Redesigning a minibinder against a Thalassomonas protein, side chain by side chain

An arginine is the most distinctive residue of this site: it sits on a strand of the target, offering a positive charge between a patch of valines and an acidic loop. The target is a carboxypeptidase regulatory-like domain-containing protein from Thalassomonas, and the binder is a helical protein of 83 residues. All structures here, and every rise or fall in binding, come from computation and have not been checked by measurement.

Target sequence: MFGLLFKYTIDLCPEIRGRMTYKGKPITNLEVSRSLTYSDEDEEVDTTITDNDGFFSFPKAQMKSRLPASIFHEPVIRQVLVLNYQDKNYLVWHFTQKQIKPHLAIVNILKQLDVELTNSEIYHDFENIEEPGKLHTAVGICRWENDFKDTQP

Starting binder: MSELERRLLEYRRRLEEGIAYYRRKHGPLSPADQRKANLLRRVLEIQIDIVEREGDAGAEPHRELVEHVFGLVDRFVARLRGE

Predicted complex (target, then binder):
């Protein structure tokens, strides 16, 4: 009974802060789209626009759900950032979070995204401390100043 | 043409036909639905470009995202068609 009446707070995505450049020059007034999906629910999409110095941000996103109380439920949260610049589409960030709380490494990475659009995509594997031996992958063209470990492959 | 590329092109076609159907019957998409349509189109187009340049191996790290987006397209188009 208790668990069936209880709503959990789901951390869909931490605050995102970053900067957009093309060939080293800041891109102003560029729309960036974020898609957040919890399990089988419909996506939520929001947008932001880069400022005069190329900076952009998205607020922390959360929701409430009773689904974490179910023994048949495995939380899956998908975070996608995409944009179009000069008729080309770019995947900035894709990550699948398999817990209702954020990974500390991801929180730290998402506060300092360095997005040079000429970058190639990277695949960054890390291990969640709460699930040792299980690797998680973030993908996209963004970089960050320091790698924040849960683990490295 | 690979099976993955055929599926990507098919889902892009489903998305655009669903949008065109809605516009003919009801007029413009709502701003929220337009944002969703734009995002879905862009992810599909990114993956098509990757497969065309690098083959299925280049798209493999994105397989989970691609399957997720296919599901989103199907649900989105069904909603636009009133199903």
């Amino acid at each position: 009974m208790f668990g069936l009446l209880f709503k959990y707070t789901i951390d869909l995505c931490p605050e995102i802060r970053g900067r957009m450049t093309y060939k080293g020059k800041p891109i102003t007034n560029l729309e960036v789209s974020r898609s957040l999906t919890y399990s089988d629910e419909d996506e939520e999409v929001d947008t932001t626009i880069t400022d005069n110095d190329g900076f952009f941000s998205f607020p922390k996103a959360q929701m409430k759900s009773r689904l974490p109380a179910s023994i048949f439920h495995e939380p899956v949260i998908r975070q996608v950032l995409v944009l179009n610049y000069q008729d080309k589409n770019y995947l900035v960030w894709h990550f699948t979070q398999k817990q209702i709380k954020p990974h500390l490494a991801i929180v730290n990475i998402l506060k300092q995204l360095d997005v040079e659009l000429t970058n190639s995509e990277i695949y960054h594997d890390f291990e969640n401390i709460e699930e040792p031996g299980k690797l998680h992958t973030a993908v996209g063209i963004c970089r960050w100043e320091n790698d924040f470990k849960d683990t490295q492959p | 043409m690979s099976e993955l590329e055929r599926r990507l092109l098919e889902y892009r076609r489903r998305l655009e036909e669903g949008i065109a159907y809605y516009r003919r019957k009801h007029g413009p998409l709502s701003p929220a639905d337009q944002r969703k349509a734009n995002l879905l189109r862009r992810v599909l187009e990114i993956q098509i470009d990757i497969v065309e340049r690098e083959g299925d191996a280049g798209a493999e790290p994105h397989r989970e995202l691609v399957e997720h987006v296919f599901g989103l397209v199907d649900r989105f188009v069904a909603r636009l068609r009133g199903e």

That arginine is the target's Arg78, and it faces helix 4 of the binder. Binder helix 2 crosses target Val45 and Val82 and continues toward Asn89, while a binder loop meets target Glu121 and Tyr123. Each variant is built on the running best and compared with it.

The first variant is H68E, in helix 4, where binder His68 packs against and hydrogen-bonds to target Thr37 and Arg78. Computed binding goes down sharply, and the model cannot place the binder reliably. A glutamate beside an arginine looks attractive on paper, but the ring's fit between those two residues probably matters more than an opposite charge.

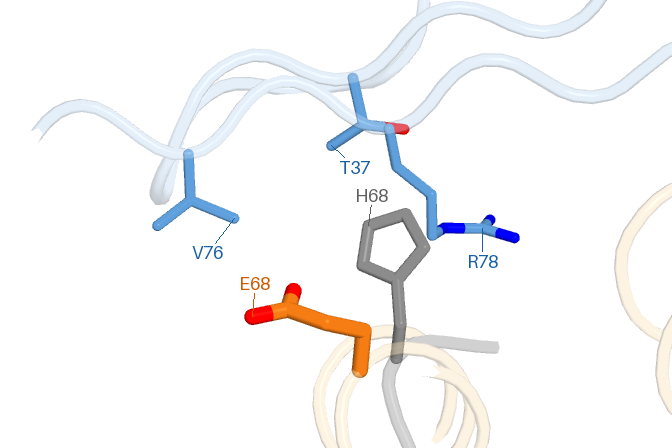
H68E beside target Thr37, Val76 and Arg78, with the old side chain gray, the new one orange and target residues blue. The close-ups each come from a single predicted structure, whose polar contacts are dashed; some don't hold up in repeat predictions, and the text doesn't count them.

In K36N/R75W/R79K, binder Lys36 starts out against target Glu43 and Val45, binder Arg75 forms a salt bridge with target Asp42, and binder Arg79 only grazes that aspartate. The variant is predicted to bind far more weakly, with no dependable bound structure. Removing two positive charges beside acidic residues is a plausible cause.

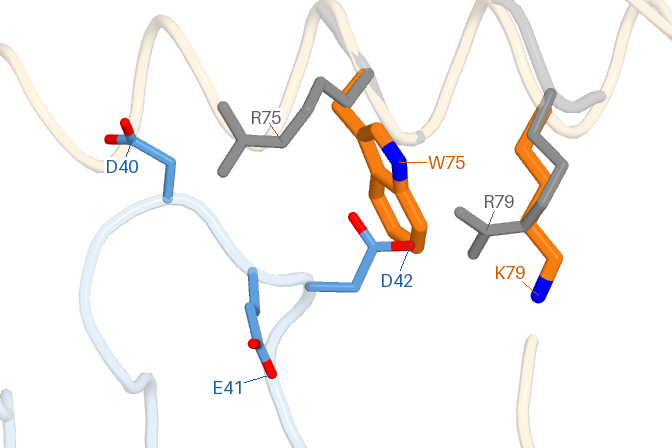
R75W and R79K, laid onto the earlier design's pose, near target Asp40, Glu41 and Asp42.

R35H/L39Y/H62K replaces binder Arg35, which skims target Val45 and Thr47; Leu39, which rests on target Ser33, Ser35, Val45 and Val82; and His62, which hydrogen-bonds to target Glu121 and touches Val139. Predicted binding is greatly reduced. Yet His35 packs on target Thr47, Tyr39 reaches target Glu43 and Val80, and Lys62 pairs with Glu121. Some packing on target Ser33, Glu43 and Val139 is lost, but the contacts do not explain so large a drop.

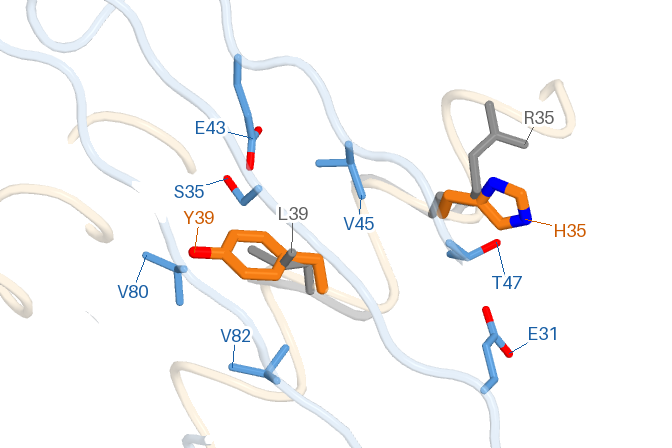
L39Y and R35H among target Ser35, Glu43, Val45, Thr47, Val80 and Val82.

P61D alters the binder loop, where Pro61 leans on target Tyr123. It underperforms in silico. Aspartate keeps that contact, and binder Glu64 even gains a hydrogen bond to target Thr96. The cause is unclear, though a negative charge may be unwelcome in the neighborhood of target Glu121.

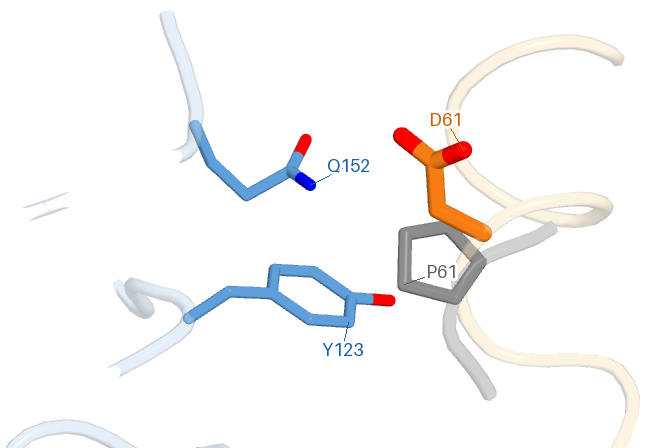
P61D with target Tyr123 and Gln152.

One residue along, H62V removes the binder histidine that contacts target Glu121 and Val139. This is expected to be a weaker binder. Valine still packs on Val139 but cannot hydrogen-bond to Glu121, which suggests that the polar contact is the useful part of the histidine's job.

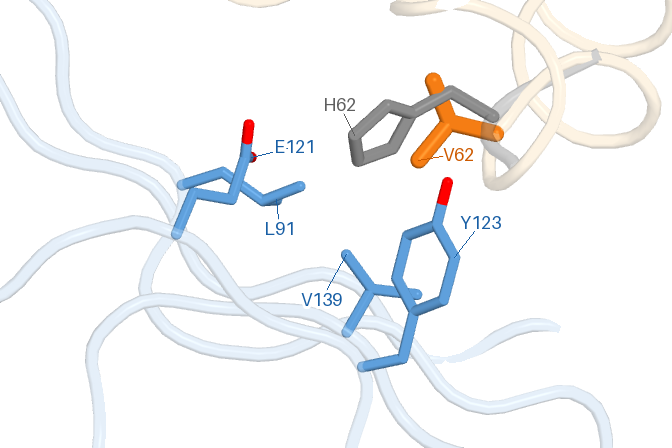
H62V with target Leu91, Glu121, Tyr123 and Val139.

R75Q changes only the helix 4 arginine that pairs with target Asp42. Computed binding goes down. Glutamine makes no lasting contact, and small gains at target Thr96 and Leu91 do not compensate. A positive charge facing the acidic loop seems to help.

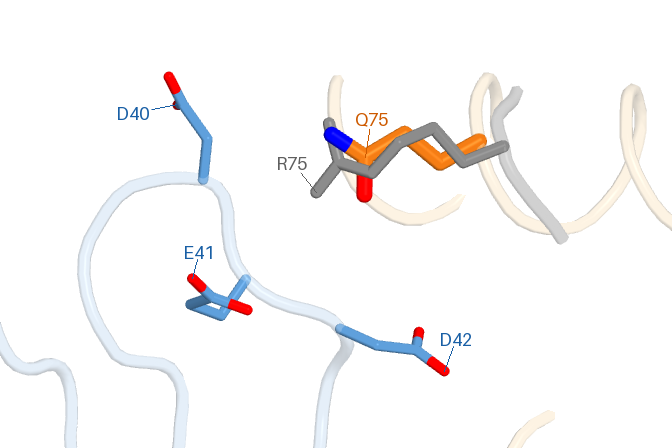
R75Q facing target Asp40, Glu41 and Asp42.

V43K/I46T/H68A spans both helices. Binder Val43 lies at the edge of target Val80 and Val82, Ile46 covers target Asn89, Tyr90 and Leu91, and His68 sits on target Thr37 and Arg78. The variant underperforms badly in silico, and its placement on the target is uncertain. A charge beside the valines, a smaller residue over Leu91 and the missing ring could each contribute.

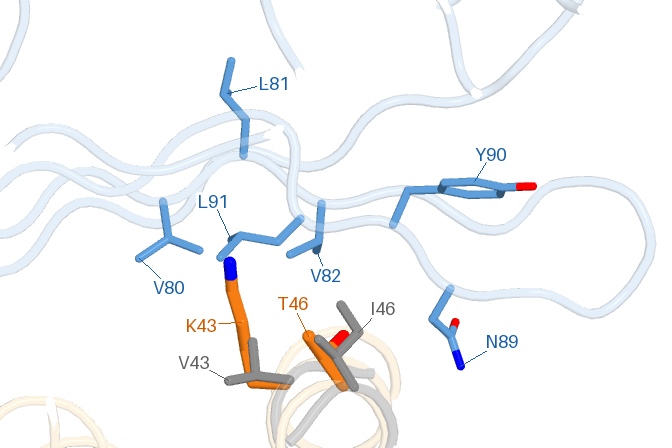
I46T and V43K, laid onto the earlier design's pose, with target Val80, Val82, Asn89, Tyr90 and Leu91.

With K36W/P61W/L72I, the affected contacts are binder Lys36 on target Glu43 and Val45, Pro61 on target Tyr123, and Leu72 on target Glu43. Predicted binding falls steeply, and no trustworthy complex emerges. The tryptophans may simply be too bulky, but there are no reliable contacts to check that against.

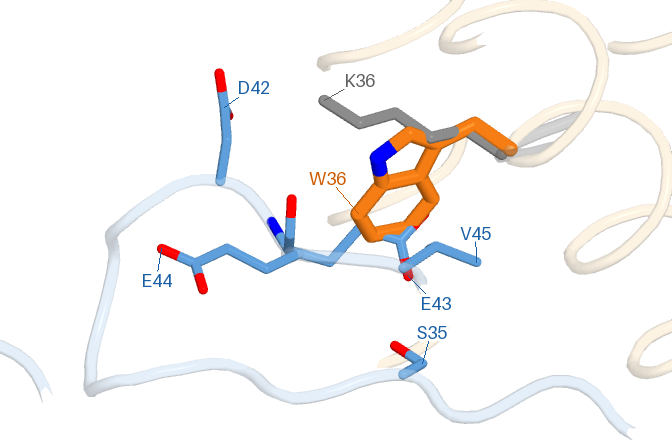
K36W, laid onto the earlier design's pose, near target Ser35, Asp42, Glu43 and Val45.

R35Q/L39N/R79K combines changes at the lightly engaged binder Arg35 and Arg79 with one at Leu39, which covers target Val45, Val82 and the adjacent serines. It is expected to be a much weaker binder. Gln35 does pack on target Val45 and Thr47, but Asn39 hardly reaches the surface, Lys79 has no stable partner, and binder Lys36 leaves Val45. A short, polar amide is probably a poor cover for valines.

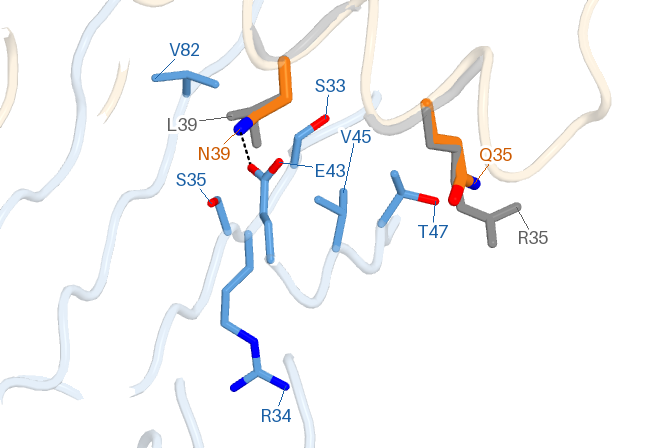
L39N and R35Q with target Ser33, Ser35, Val45, Thr47 and Val82.

L39F changes that same binder leucine alone, over target Ser33, Ser35, Val45 and Val82. The variant is predicted to bind more tightly and becomes the running best. Phe39 trades Ser33 for target Val80, so its ring now spans the valine patch. Binder Arg35 gains packing and a backbone hydrogen bond at target Val45, and binder Leu65 meets target Leu91, although binder Arg42 leaves target Asn84. A larger, wholly nonpolar side chain likely fills this patch better.

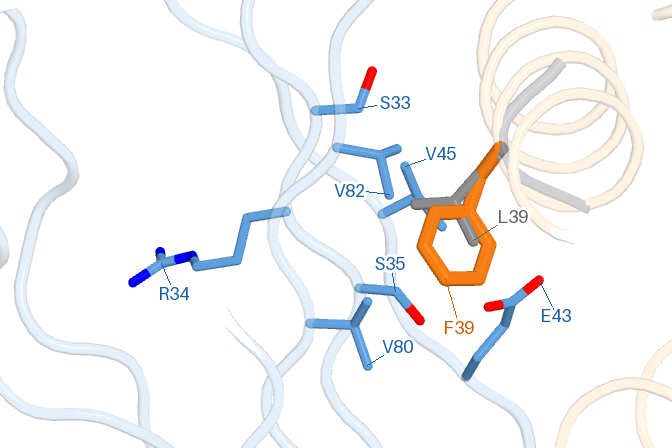
L39F over target Ser33, Ser35, Val45, Val80 and Val82.

R35T, made with Phe39 in place, shortens the binder arginine that hydrogen-bonds to the backbone of target Val45 and packs on Val45 and Thr47. Predicted binding is reduced. Threonine keeps only the Val45 packing, while binder Lys36 and Phe39 lose their packing on target Glu43 and Val45, respectively. Arginine's reach appears to help seat this part of helix 2.

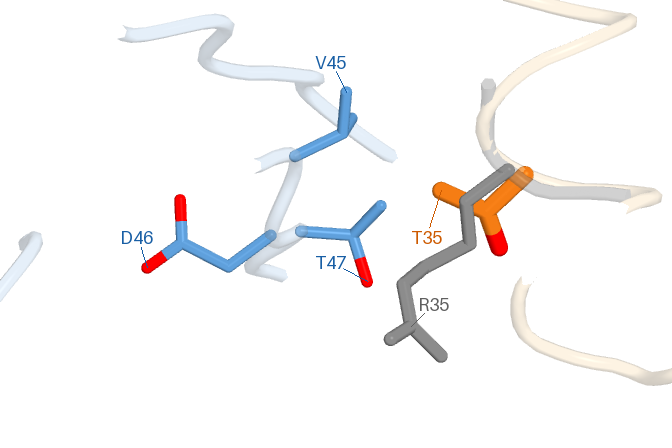
R35T beside target Val45, Asp46 and Thr47.

F39H/R42N/L72I replaces the binder's ring on the valine patch, its Leu72 on target Glu43, and its Arg42, which now has a salt bridge to target Glu31, a hydrogen bond to Ser33 and packing on Val82 and Asn89. Computed binding goes down. His39 covers the same patch and bonds to Ser33, and Ile72 holds Glu43. However, Asn42 has no link to Glu31, and binder Arg35 lets go of target Val45. Those losses, or the more polar ring, could be responsible.

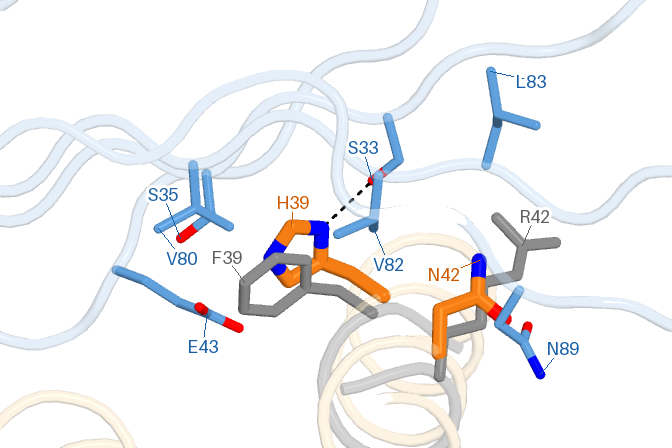
F39H and R42N with target Ser33, Ser35, Val80, Val82 and Asn89.

K36S/F39M/R75K involves binder Lys36, which packs on target Glu43 and Val45 and now bonds to the Glu43 backbone; Phe39 on the valines; and Arg75, which in this complex only brushes the target's acidic loop. The variant is predicted to bind much more weakly. Met39 touches the same residues as the ring did, and Lys75 engages target Asp40 and Asp42, but Ser36 falls short of its partners and binder Leu65 leaves target Leu91. Shortening position 36 is a reasonable suspect, though it is not isolated.

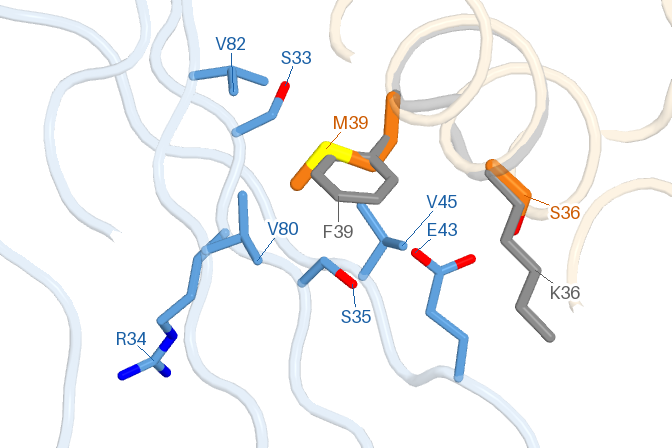
F39M and K36S with target Ser35, Glu43, Val45, Val80 and Val82.

In E45G/E64A/H68Y, binder Glu45 starts with a hydrogen bond to target Asn89, Glu64 is only loosely near target Arg78 and Thr96, and His68 contacts both Thr37 and Arg78 of the target. It underperforms in silico. Tyr68 preserves the packing and the bond to Thr37 but not the bond to Arg78, while Gly45 and Ala64 contribute little or nothing. Glycine may also destabilize helix 2.

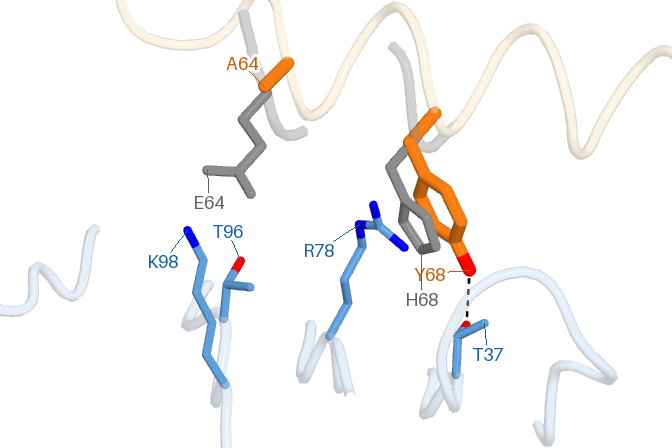
H68Y and E64A with target Thr37, Arg78, Thr96 and Lys98.

V43A/I46Y/D49E lies entirely in helix 2. Binder Val43 grazes target Val82, Ile46 rests on target Asn89, Tyr90 and Leu91, and Asp49 has no regular partner. This variant outperforms the running best in silico and takes its place. Tyr46 keeps the packing and adds a hydrogen bond to target Glu121. Glu49 bonds to both the side chain and backbone of Asn89, as binder Glu45 and Arg42 release it. Ala43 stays clear of the target, and binder Arg53 ends up near the like-charged target Lys88. The extra reach at 46 and 49 probably helps, but the credit belongs to the set.

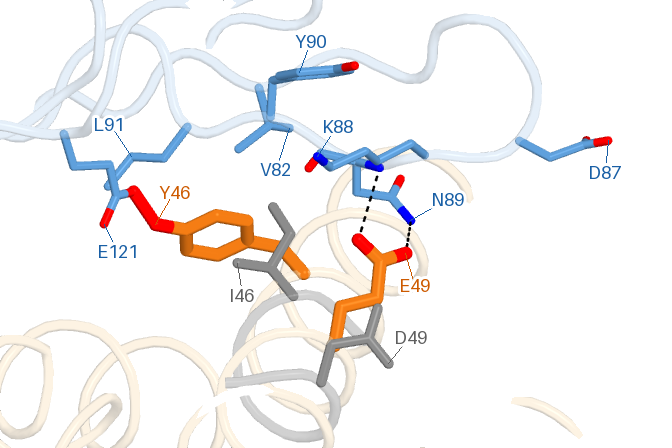
I46Y and D49E with target Lys88, Asn89, Tyr90, Leu91 and Glu121.

E49H/P61M/H68E, built on that design, changes the binder residues holding target Asn89, Tyr123 and the Thr37 and Arg78 pair, respectively. Predicted binding is sharply reduced. His49 abandons Asn89, while Met61 adds contacts around target Glu121 and Tyr123. Glu68 forms a salt bridge with Arg78 and bonds to target His94, but it loses Thr37, and binder Glu64 loses its own bridge to Arg78. The two glutamates may be competing for one arginine.

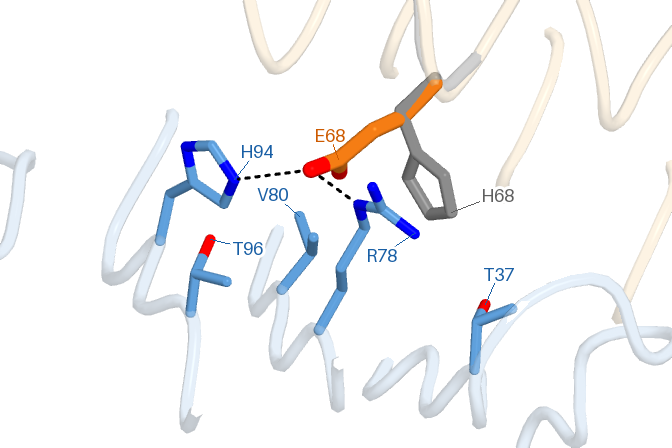
H68E with target Thr37, Arg78, His94 and Thr96.

P61K puts a lysine where the binder's proline touches target Tyr123. Predicted binding is essentially unchanged, so the running best keeps Pro61. Lysine retains the packing, and its backbone hydrogen-bonds to Tyr123. The proline ring itself seems dispensable, which fits the idea that aspartate's charge was the earlier problem.

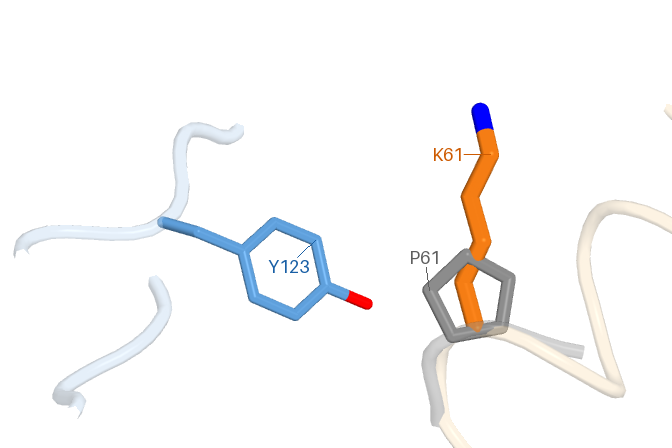
P61K against target Tyr123.

K36Q/L65E/R75L alters binder Lys36 on target Glu43 and Val45, Leu65 on target Val80, Leu91 and His94, and Arg75 at the fringe of the acidic loop. It is expected to be a far weaker binder, and the model settles on no convincing arrangement. Burying a carboxylate at 65 would be costly, and the shift toward negative charge probably suits this acidic surface poorly.

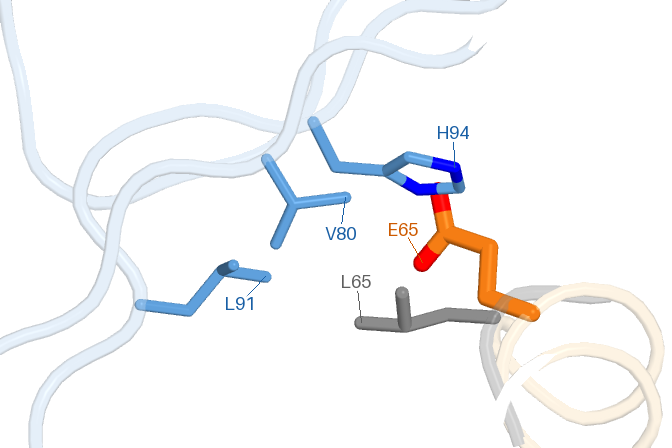
L65E, laid onto the earlier design's pose, with target Val80, Leu91 and His94.

E49R/E64L/L72F replaces binder Glu49 on target Asn89, Glu64, which here pairs with target Arg78 and bonds to Thr96, and Leu72 on target Glu43. Computed binding goes down. Phe72 extends to target Val45, but Arg49 finds no partner, Leu64 makes only glancing contact, and binder His68 loses its bond to Arg78. The added packing apparently cannot repay the lost polar contacts.

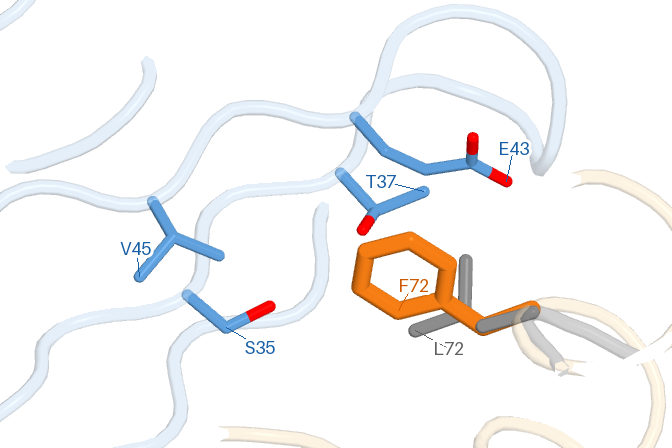
L72F near target Ser35, Thr37, Glu43 and Val45.

The best design overall carries L39F/V43A/I46Y/D49E. It is predicted to bind far more tightly than the starting binder, and its interface is modelled with confidence.

Final binder: MSELERRLLEYRRRLEEGIAYYRRKHGPLSPADQRKANFLRRALEYQIEIVEREGDAGAEPHRELVEHVFGLVDRFVARLRGE

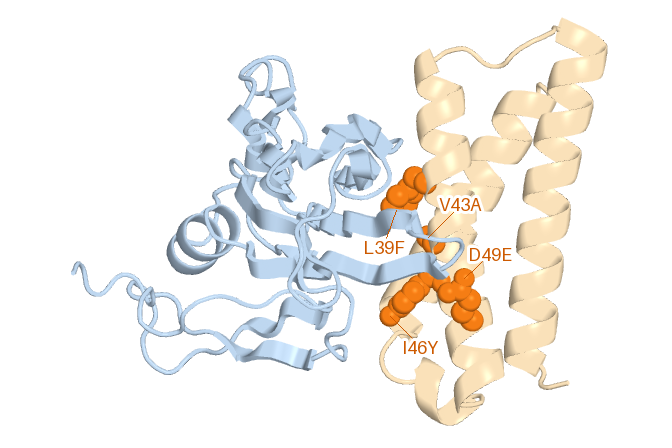
The whole final complex, with the target pale blue, the binder pale orange and the side chains that differ from the start as orange spheres.

For this target, the predictions favor a nonpolar center with long polar side chains around it. On binder helix 2, that means phenylalanine at 39 over target Val45, Val80 and Val82, and arginine at 35 reaching the Val45 backbone. Binder Tyr46 and Glu49, serving target Leu91, Glu121 and Asn89, are favored as a set with Ala43. In the binder loop and helix 4, single changes support histidine at 62 for target Glu121, histidine at 68 for target Thr37 and Arg78, and, at least in the starting design, arginine at 75 for target Asp42.

Binder Lys36, Arg42, Glu64 and Leu65 also look worth keeping, although they were only changed in combinations. Position 61 accepts proline or lysine. The predictions argue against acidic residues at 61 and 68 and, less directly, against a charge at 65, a small polar residue at 39 or a short side chain at 36.